User: How does a nanobody grip a site where greasy aromatic side chains lie next to arginines, a lysine and aspartates? The target is R-spondin-2.

Target sequence: MQFRLFSFALIILNCMDYSHCQGNRWRRSKRASYVSNPICKGCLSCSKDNGCSRCQQKLFFFLRREGMRQYGECLHSCPSGYYGHRAPDMNRCARCRIENCDSCFSKDFCTKCKVGFYLHRGRCFDECPDGFAPLEETMECVEGCEVGHWSEWGTCSRNNRTCGFKWGLETRTRQIVKKPVKDTILCPTIAESRRCKMTMRHCPGGKRTPKAKEKRNKKKKRKLIERAQEQHSVFLATDRANQ

Starting nanobody: QVQLVESGGGLVQAGGSLRLSCAASGNILSLYIMGWYRQTPGSQRELVATIAYYRGEPAGNTNYVDSVKGRFTISGDNAKNTVYLQMSSLKPEDTAVYYCNLEQYSFRTGKYYDYWGQGTQVTVSS

The two are predicted to dock like this:
Amino acid sequence: MQFRLFSFALIILNCMDYSHCQGNRWRRSKRASYVSNPICKGCLSCSKDNGCSRCQQKLFFFLRREGMRQYGECLHSCPSGYYGHRAPDMNRCARCRIENCDSCFSKDFCTKCKVGFYLHRGRCFDECPDGFAPLEETMECVEGCEVGHWSEWGTCSRNNRTCGFKWGLETRTRQIVKKPVKDTILCPTIAESRRCKMTMRHCPGGKRTPKAKEKRNKKKKRKLIERAQEQHSVFLATDRANQ
Amino acid sequence: QVQLVESGGGLVQAGGSLRLSCAASGNILSLYIMGWYRQTPGSQRELVATIAYYRGEPAGNTNYVDSVKGRFTISGDNAKNTVYLQMSSLKPEDTAVYYCNLEQYSFRTGKYYDYWGQGTQVTVSS
């Protein structure tokens, strides 16, 4: 009686033709399909309908959603926007939820920020913290130039003199306390000048402004003599070294 | 290359305590997670506890599997690149080979590097 064989063949044909007979009822077919399916790579458990459900050691489970369907897969590294989360039941890709972060190492540590943000100690900032400067090449905050407190204002002077003028400039400076990690990082201003009123309008020695021109000419002459003497000394030193 | 050396395993009676240590040596980068896993024959390794570091400082929360919370404590020594697992109120179910793991990230290459110790046996007798 072929009635039973025909009914069995019809059931098999219906499963092959329609998704209702999916692998839940055909465990052997499910296993064969799972071995050949690329989405089952790295799985300990896989199905045609759901992809991976458990991953090999060291792989991360990632649940991919496409409309009303979802599939598991096992990855060596998580996709952009996710990080590898190690958990007691299995390792999985977890969404990176750090603000302004493109890539995470963990729930609490960003490794790459979105464009316009700079990485500092696992967080992303649009401006680097005090003492740090943005490095555009890496999108990171790096140690910047740190300066100390300003000195007191120096003596009011003009033309290297502390007398003979009504107005001069006074200058204050500050030290670099911490050098920047790169030479391309600019330091804040380390010298500042402002106008000041000189306390001595007339220099000791009684000379007036018209005669200061004569002093200036003597100073220039002395500088020319000093340079000539300095050049002569260098020449003599060089000649001896060549010997 | 990183090498991990576990120590402190052994035989202990139920209710007892052990302290496992894992010393990391070699090229340790600034950002890494160290953890303890355990494995019984015929099973996959299961995570027990993790701790993360950045430049020698903790970088996030410690994590534990539920079955060891309140009994096990993971900690580290910043200066020695060493992590410890203090195991208290031990149960026969804690019997396993315990493995140290280090996963580190290179900001220079953008790659992750994963290292395992050889394991240390913990046996808890009833």

Model: It has to cover the nonpolar surface without burying charges unpartnered. In the starting model, its CDR loops gather around the target's Phe105 and Phe109, while its Glu103 and Asp114 pair with target Arg86. Numbering is sequential along each chain, with no antibody scheme. All structures and effects on binding here are computed from a prediction model's assessment of the interface, not measured.

User: What do the mutations I33A in CDR1 and F107G and T109G in CDR3 do?

Model: Together they are predicted to be deleterious. Binder Ile33 lay against target Phe105, and binder Phe107 against target Thr111 and Leu119; binder Thr109 had no lasting contact. The variant has no reliable pose, perhaps because nonpolar surface is lost and glycines loosen the loop.

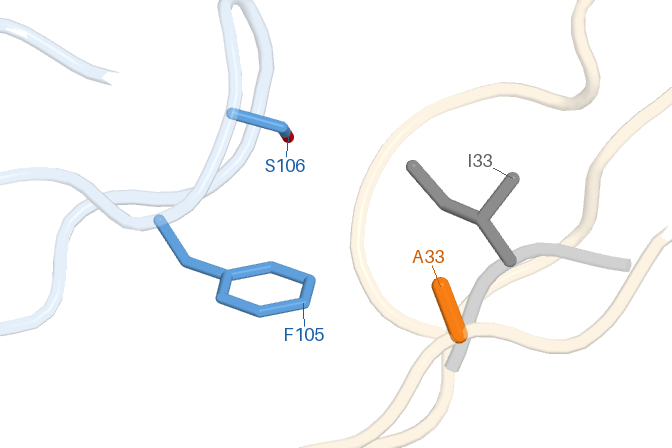
I33A beside target Phe105 and Ser106, with the old side chain gray, the new one orange and target residues blue. Here and below, any dashes link polar atoms that lie close in one sampled model; the text follows the consensus of the predictions, so the two can differ.

User: And Y32S in CDR1 with Y105L in CDR3?

Model: This pair is predicted to be deleterious, so the start remains the best design so far. Binder Tyr32 only grazed target Phe105, while binder Tyr105 rested on it and on Thr111. Losing that flat ring may matter, but the variant cannot be placed confidently.

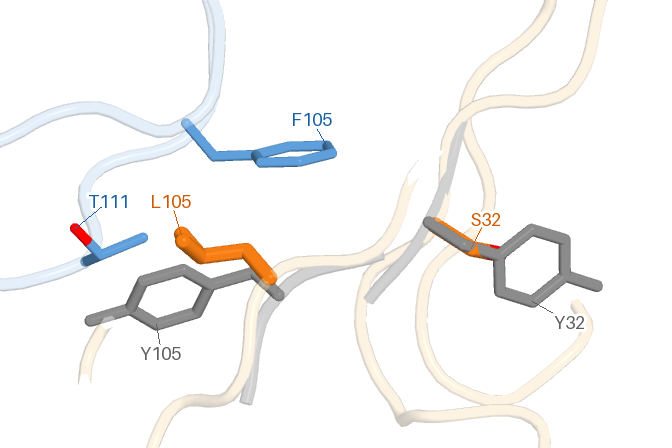
Y105L and Y32S overlaid on the earlier pose, near target Phe105 and Thr111.

User: What about A59V in CDR2 with Y105F?

Model: The trial is predicted to be strongly beneficial, and both mutations carry forward. Binder Val59 meets target Phe109 as alanine did, and the binder's new phenylalanine keeps tyrosine's partners, target Phe105 and Thr111. Both make the surface more nonpolar, but the unchanged contacts don't explain so large a gain.

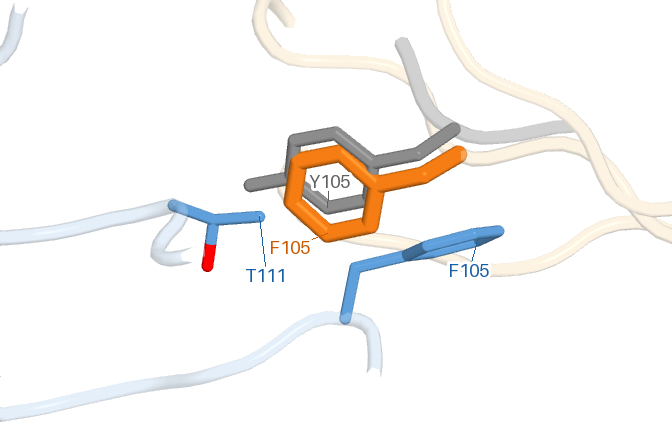
Y105F with target Phe105 and Thr111.

User: How do F105Q and F107Y fare in CDR3?

Model: They are predicted to be strongly deleterious. Both binder rings touched target Thr111, and the one at 105 also met target Phe105. No dependable pose remains; a flexible polar amide is plausibly a poor substitute for a ring, though the added hydroxyl could contribute.

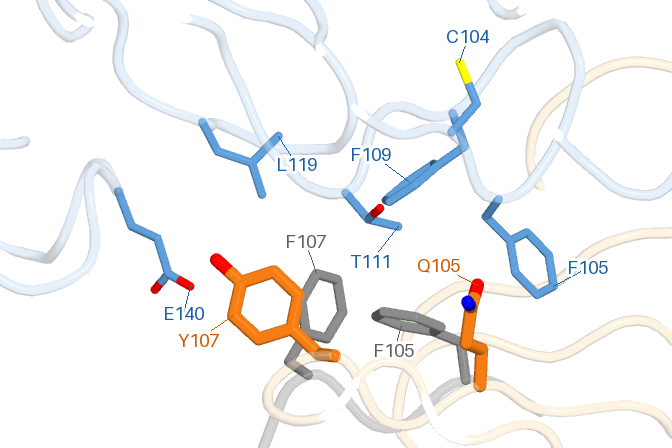
F107Y and F105Q overlaid on the earlier pose, near target Phe105, Phe109, Thr111 and Leu119.

User: And F107S with Y112L, in the same loop?

Model: These are predicted to be deleterious. Binder Ser107 loses the contact with target Thr111. Binder Leu112 reaches target Phe60 and still touches Phe105, but gives up tyrosine's hydrogen bond to the target's Cys104 backbone. Either loss could be responsible.

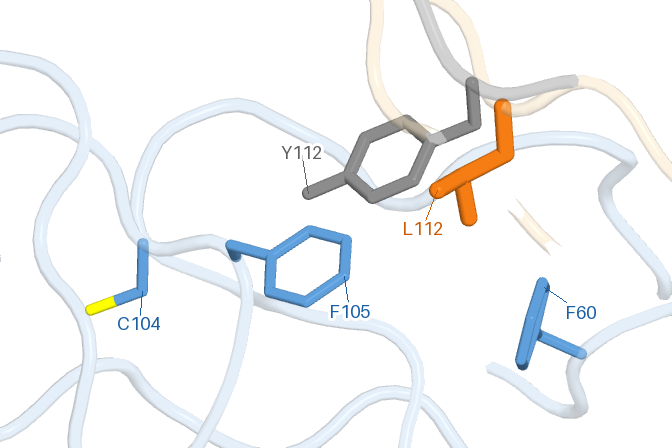
Y112L with target Phe60, Cys104 and Phe105.

User: What happens with A52L and V59A in CDR2?

Model: The pair is predicted to be beneficial and gives the new best design so far. Binder Ala52 had no stable contact, whereas leucine spans target Phe105 and Phe109, probably filling unused space. Binder Ala59 still touches target Phe109. Elsewhere, binder Glu103 settles against target Phe105, and binder Asp114 regains its salt bridge to target Arg86.

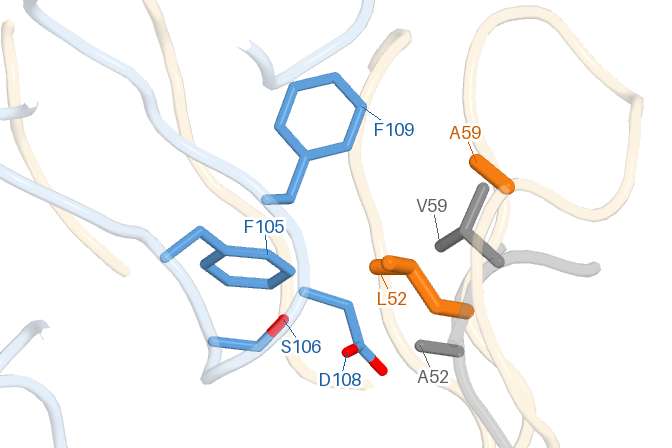
A52L and V59A with target Phe105, Ser106, Asp108 and Phe109.

User: And L52I with E57R, also in CDR2?

Model: That combination is predicted to be strongly deleterious. Binder Ile52 keeps target Phe105 but loses Phe109, and binder Glu103 slips off that Phe105. Binder Glu57 brushed target Arg121; its replacement finds no steady partner, possibly because the two arginines repel.

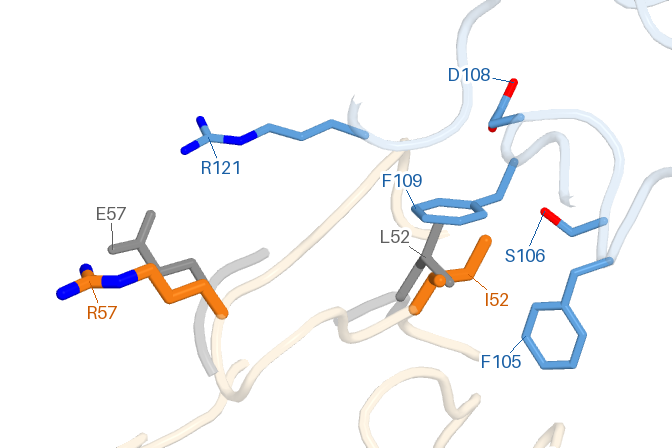
L52I and E57R with target Phe105, Phe109 and Arg121.

User: What of L31I in CDR1 with F105Y?

Model: This trial is predicted to be strongly deleterious. Binder Leu31 touched target Phe105 and Phe109, and binder Phe105 touched target Phe105 and Thr111. Isoleucine branches nearer the backbone and may fit poorly, but the pose is too uncertain to separate that from the hydroxyl's effect.

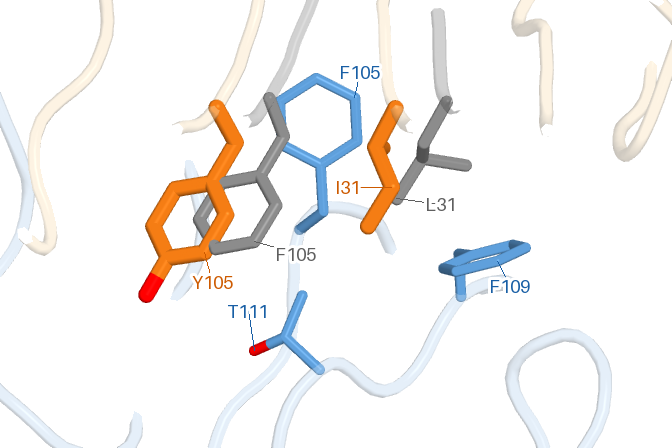
L31I and F105Y with target Phe105, Phe109 and Thr111.

User: And L31F with D114I in CDR3?

Model: These mutations are predicted to be strongly deleterious, with no trustworthy pose. A ring may crowd the spot where binder Leu31 met both target phenylalanines, and isoleucine cannot replace binder Asp114's salt bridge to target Arg86.

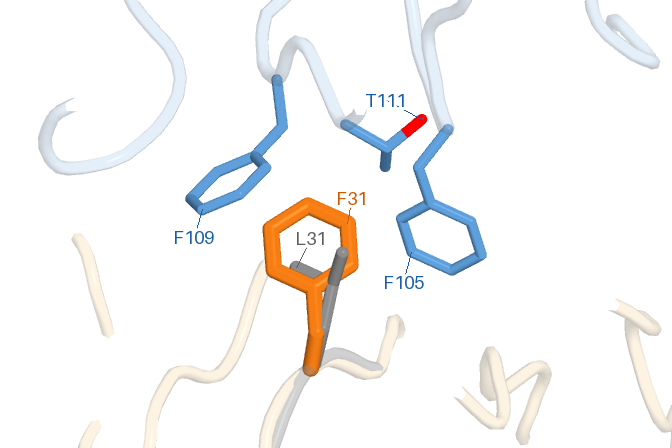
L31F overlaid on the earlier pose, near target Phe105, Phe109 and Thr111.

User: How does L52I do alongside Y112I?

Model: The pair is predicted to be neutral and is not kept. Binder Ile52 again misses target Phe109, and binder Glu103 leaves target Phe105. Binder Ile112 touches that ring but loses the backbone hydrogen bond, while binder Asp114 switches from target Arg86 to Lys58. Since L52I is tolerated here, E57R looks the likelier cause of the earlier drop.

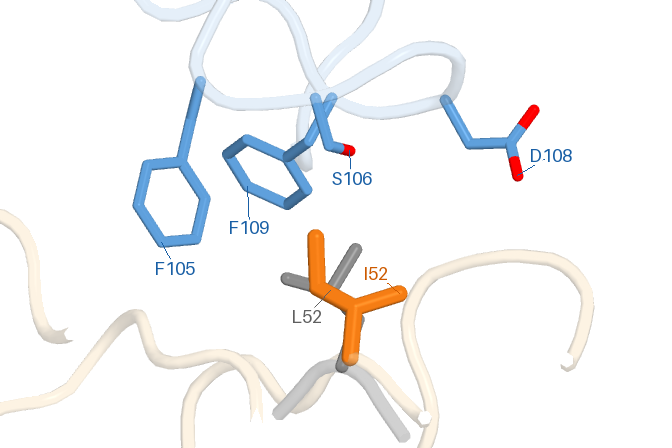
L52I with target Phe105, Ser106, Asp108 and Phe109.

User: What about I33L, Y54E and F105N, one in each CDR?

Model: The set is predicted to be strongly deleterious. The binder's Ile33 and Phe105 lay against target Phe105, and its Tyr54 against target Phe109 and Arg121. Trading two rings for polar groups probably strips away packing, though no confident pose shows it.

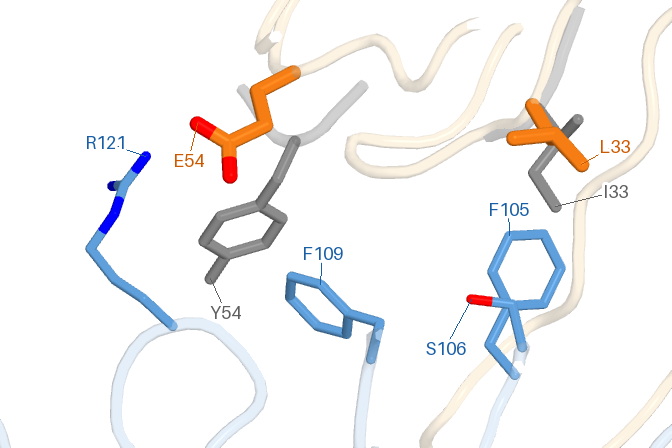
Y54E and I33L overlaid on the earlier pose, near target Phe105, Phe109 and Arg121.

User: And I33G with N101F and Y112R in CDR3?

Model: Together they are predicted to be beneficial, and all three join the best design so far. Binder Gly33 only skims target Phe105, but binder Phe101 lies against target Arg86, which asparagine hardly reached, and binder Glu103 now packs there too. Binder Arg112 stays on target Phe105 and trades the Cys104 hydrogen bond for bonds to the target backbone at Gly84 and Phe105. These gains apparently outweigh its closeness to the like-charged Arg86, though no single mutation can be credited.

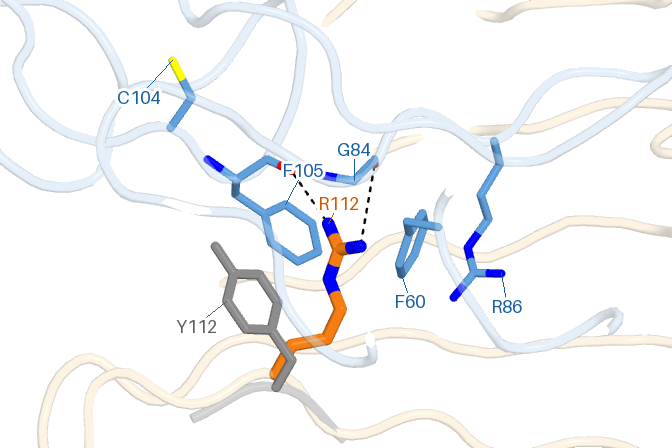
Y112R with target Phe60, Gly84, Arg86, Cys104 and Phe105.

User: What do F107G and R112Y do?

Model: They are predicted to be strongly deleterious, leaving the pose unresolved. Glycine removes the binder ring that touched target Thr111, and tyrosine is unlikely to reproduce arginine's backbone hydrogen bonds. Earlier designs docked with Tyr112, which casts suspicion on the glycine, although the surroundings have changed.

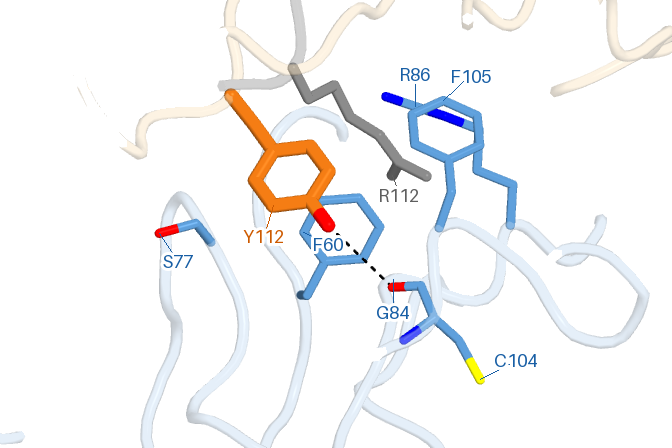
R112Y with target Gly84, Arg86, Cys104 and Phe105.

User: And E103W, R112L and D114S, all in CDR3?

Model: This trio is predicted to be neutral and is not adopted. The binder loses its salt bridges to target Arg86 and the hydrogen bonds from Arg112. Its Tyr37, Glu46 and Leu52 also leave target Arg86, Pro88 and Phe109, respectively. Binder Trp103 covers target Arg86 and Phe105, and binder Leu112 stays on the latter, so broader packing and relief of repulsion may compensate.

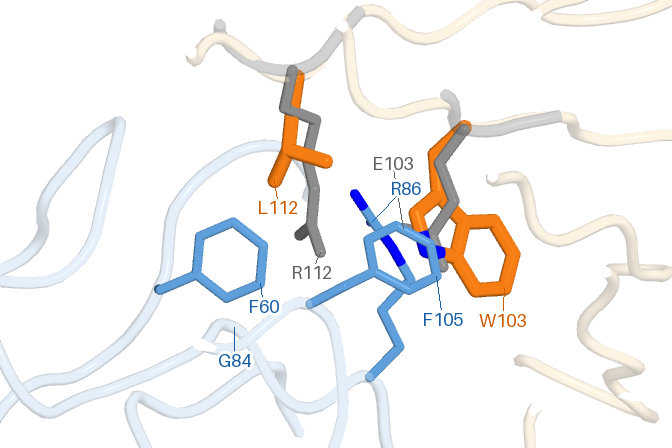
R112L and E103W with target Phe60, Gly84, Arg86 and Phe105.

User: What about Q104E with F105Y?

Model: The pair is predicted to be neutral, so neither carries forward. Binder residue 104 still just grazes target Phe105, and binder Tyr105 keeps the contacts with target Phe105 and Thr111. The hydroxyl therefore seems tolerable in this setting.

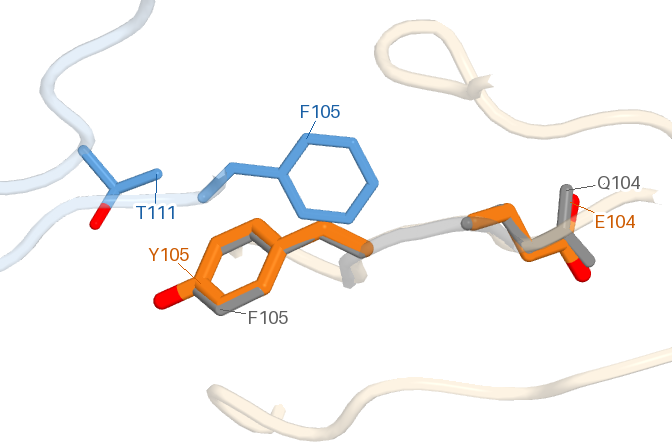
F105Y and Q104E with target Phe105 and Thr111.

User: Which design is best overall, and what does this target want?

Model: The best carries I33G, A52L, N101F, Y105F and Y112R. It is predicted to be far better than the start, with moderate confidence in its interface.

Final sequence: QVQLVESGGGLVQAGGSLRLSCAASGNILSLYGMGWYRQTPGSQRELVATILYYRGEPAGNTNYVDSVKGRFTISGDNAKNTVYLQMSSLKPEDTAVYYCFLEQFSFRTGKRYDYWGQGTQVTVSS

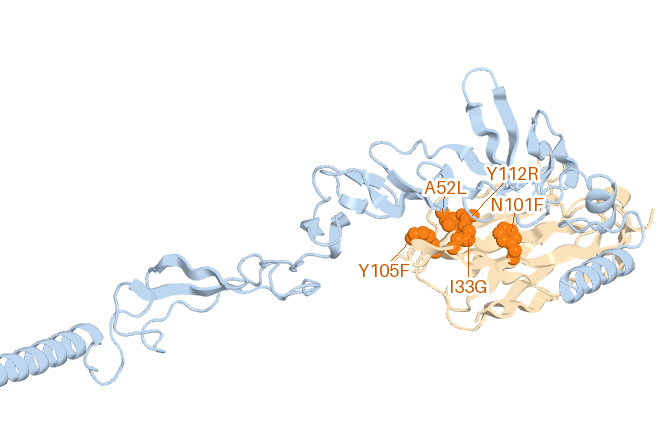
The final complex, with the target pale blue, the binder pale orange and side chains that differ from the start as orange spheres.

The predictions favor nonpolar cover for target Phe105 and Phe109: leucines at binder 31 and 52, Tyr54, and aromatic rings at binder 105 and 107, which also reach target Thr111. Binder 33 and 59 can be small. Around target Arg86, they favor binder Phe101 with acidic Glu103 and Asp114, plus Arg112 bonding to the target backbone, though a more nonpolar set at 103, 112 and 114 does about as well. Binder Glu57 suits target Arg121, forming a salt bridge in the final model.

They disfavor replacing Leu31, removing the rings at binder 54, 105 or 107, and placing a positive charge at binder 57. Each of these warnings rests on mutations made in combination.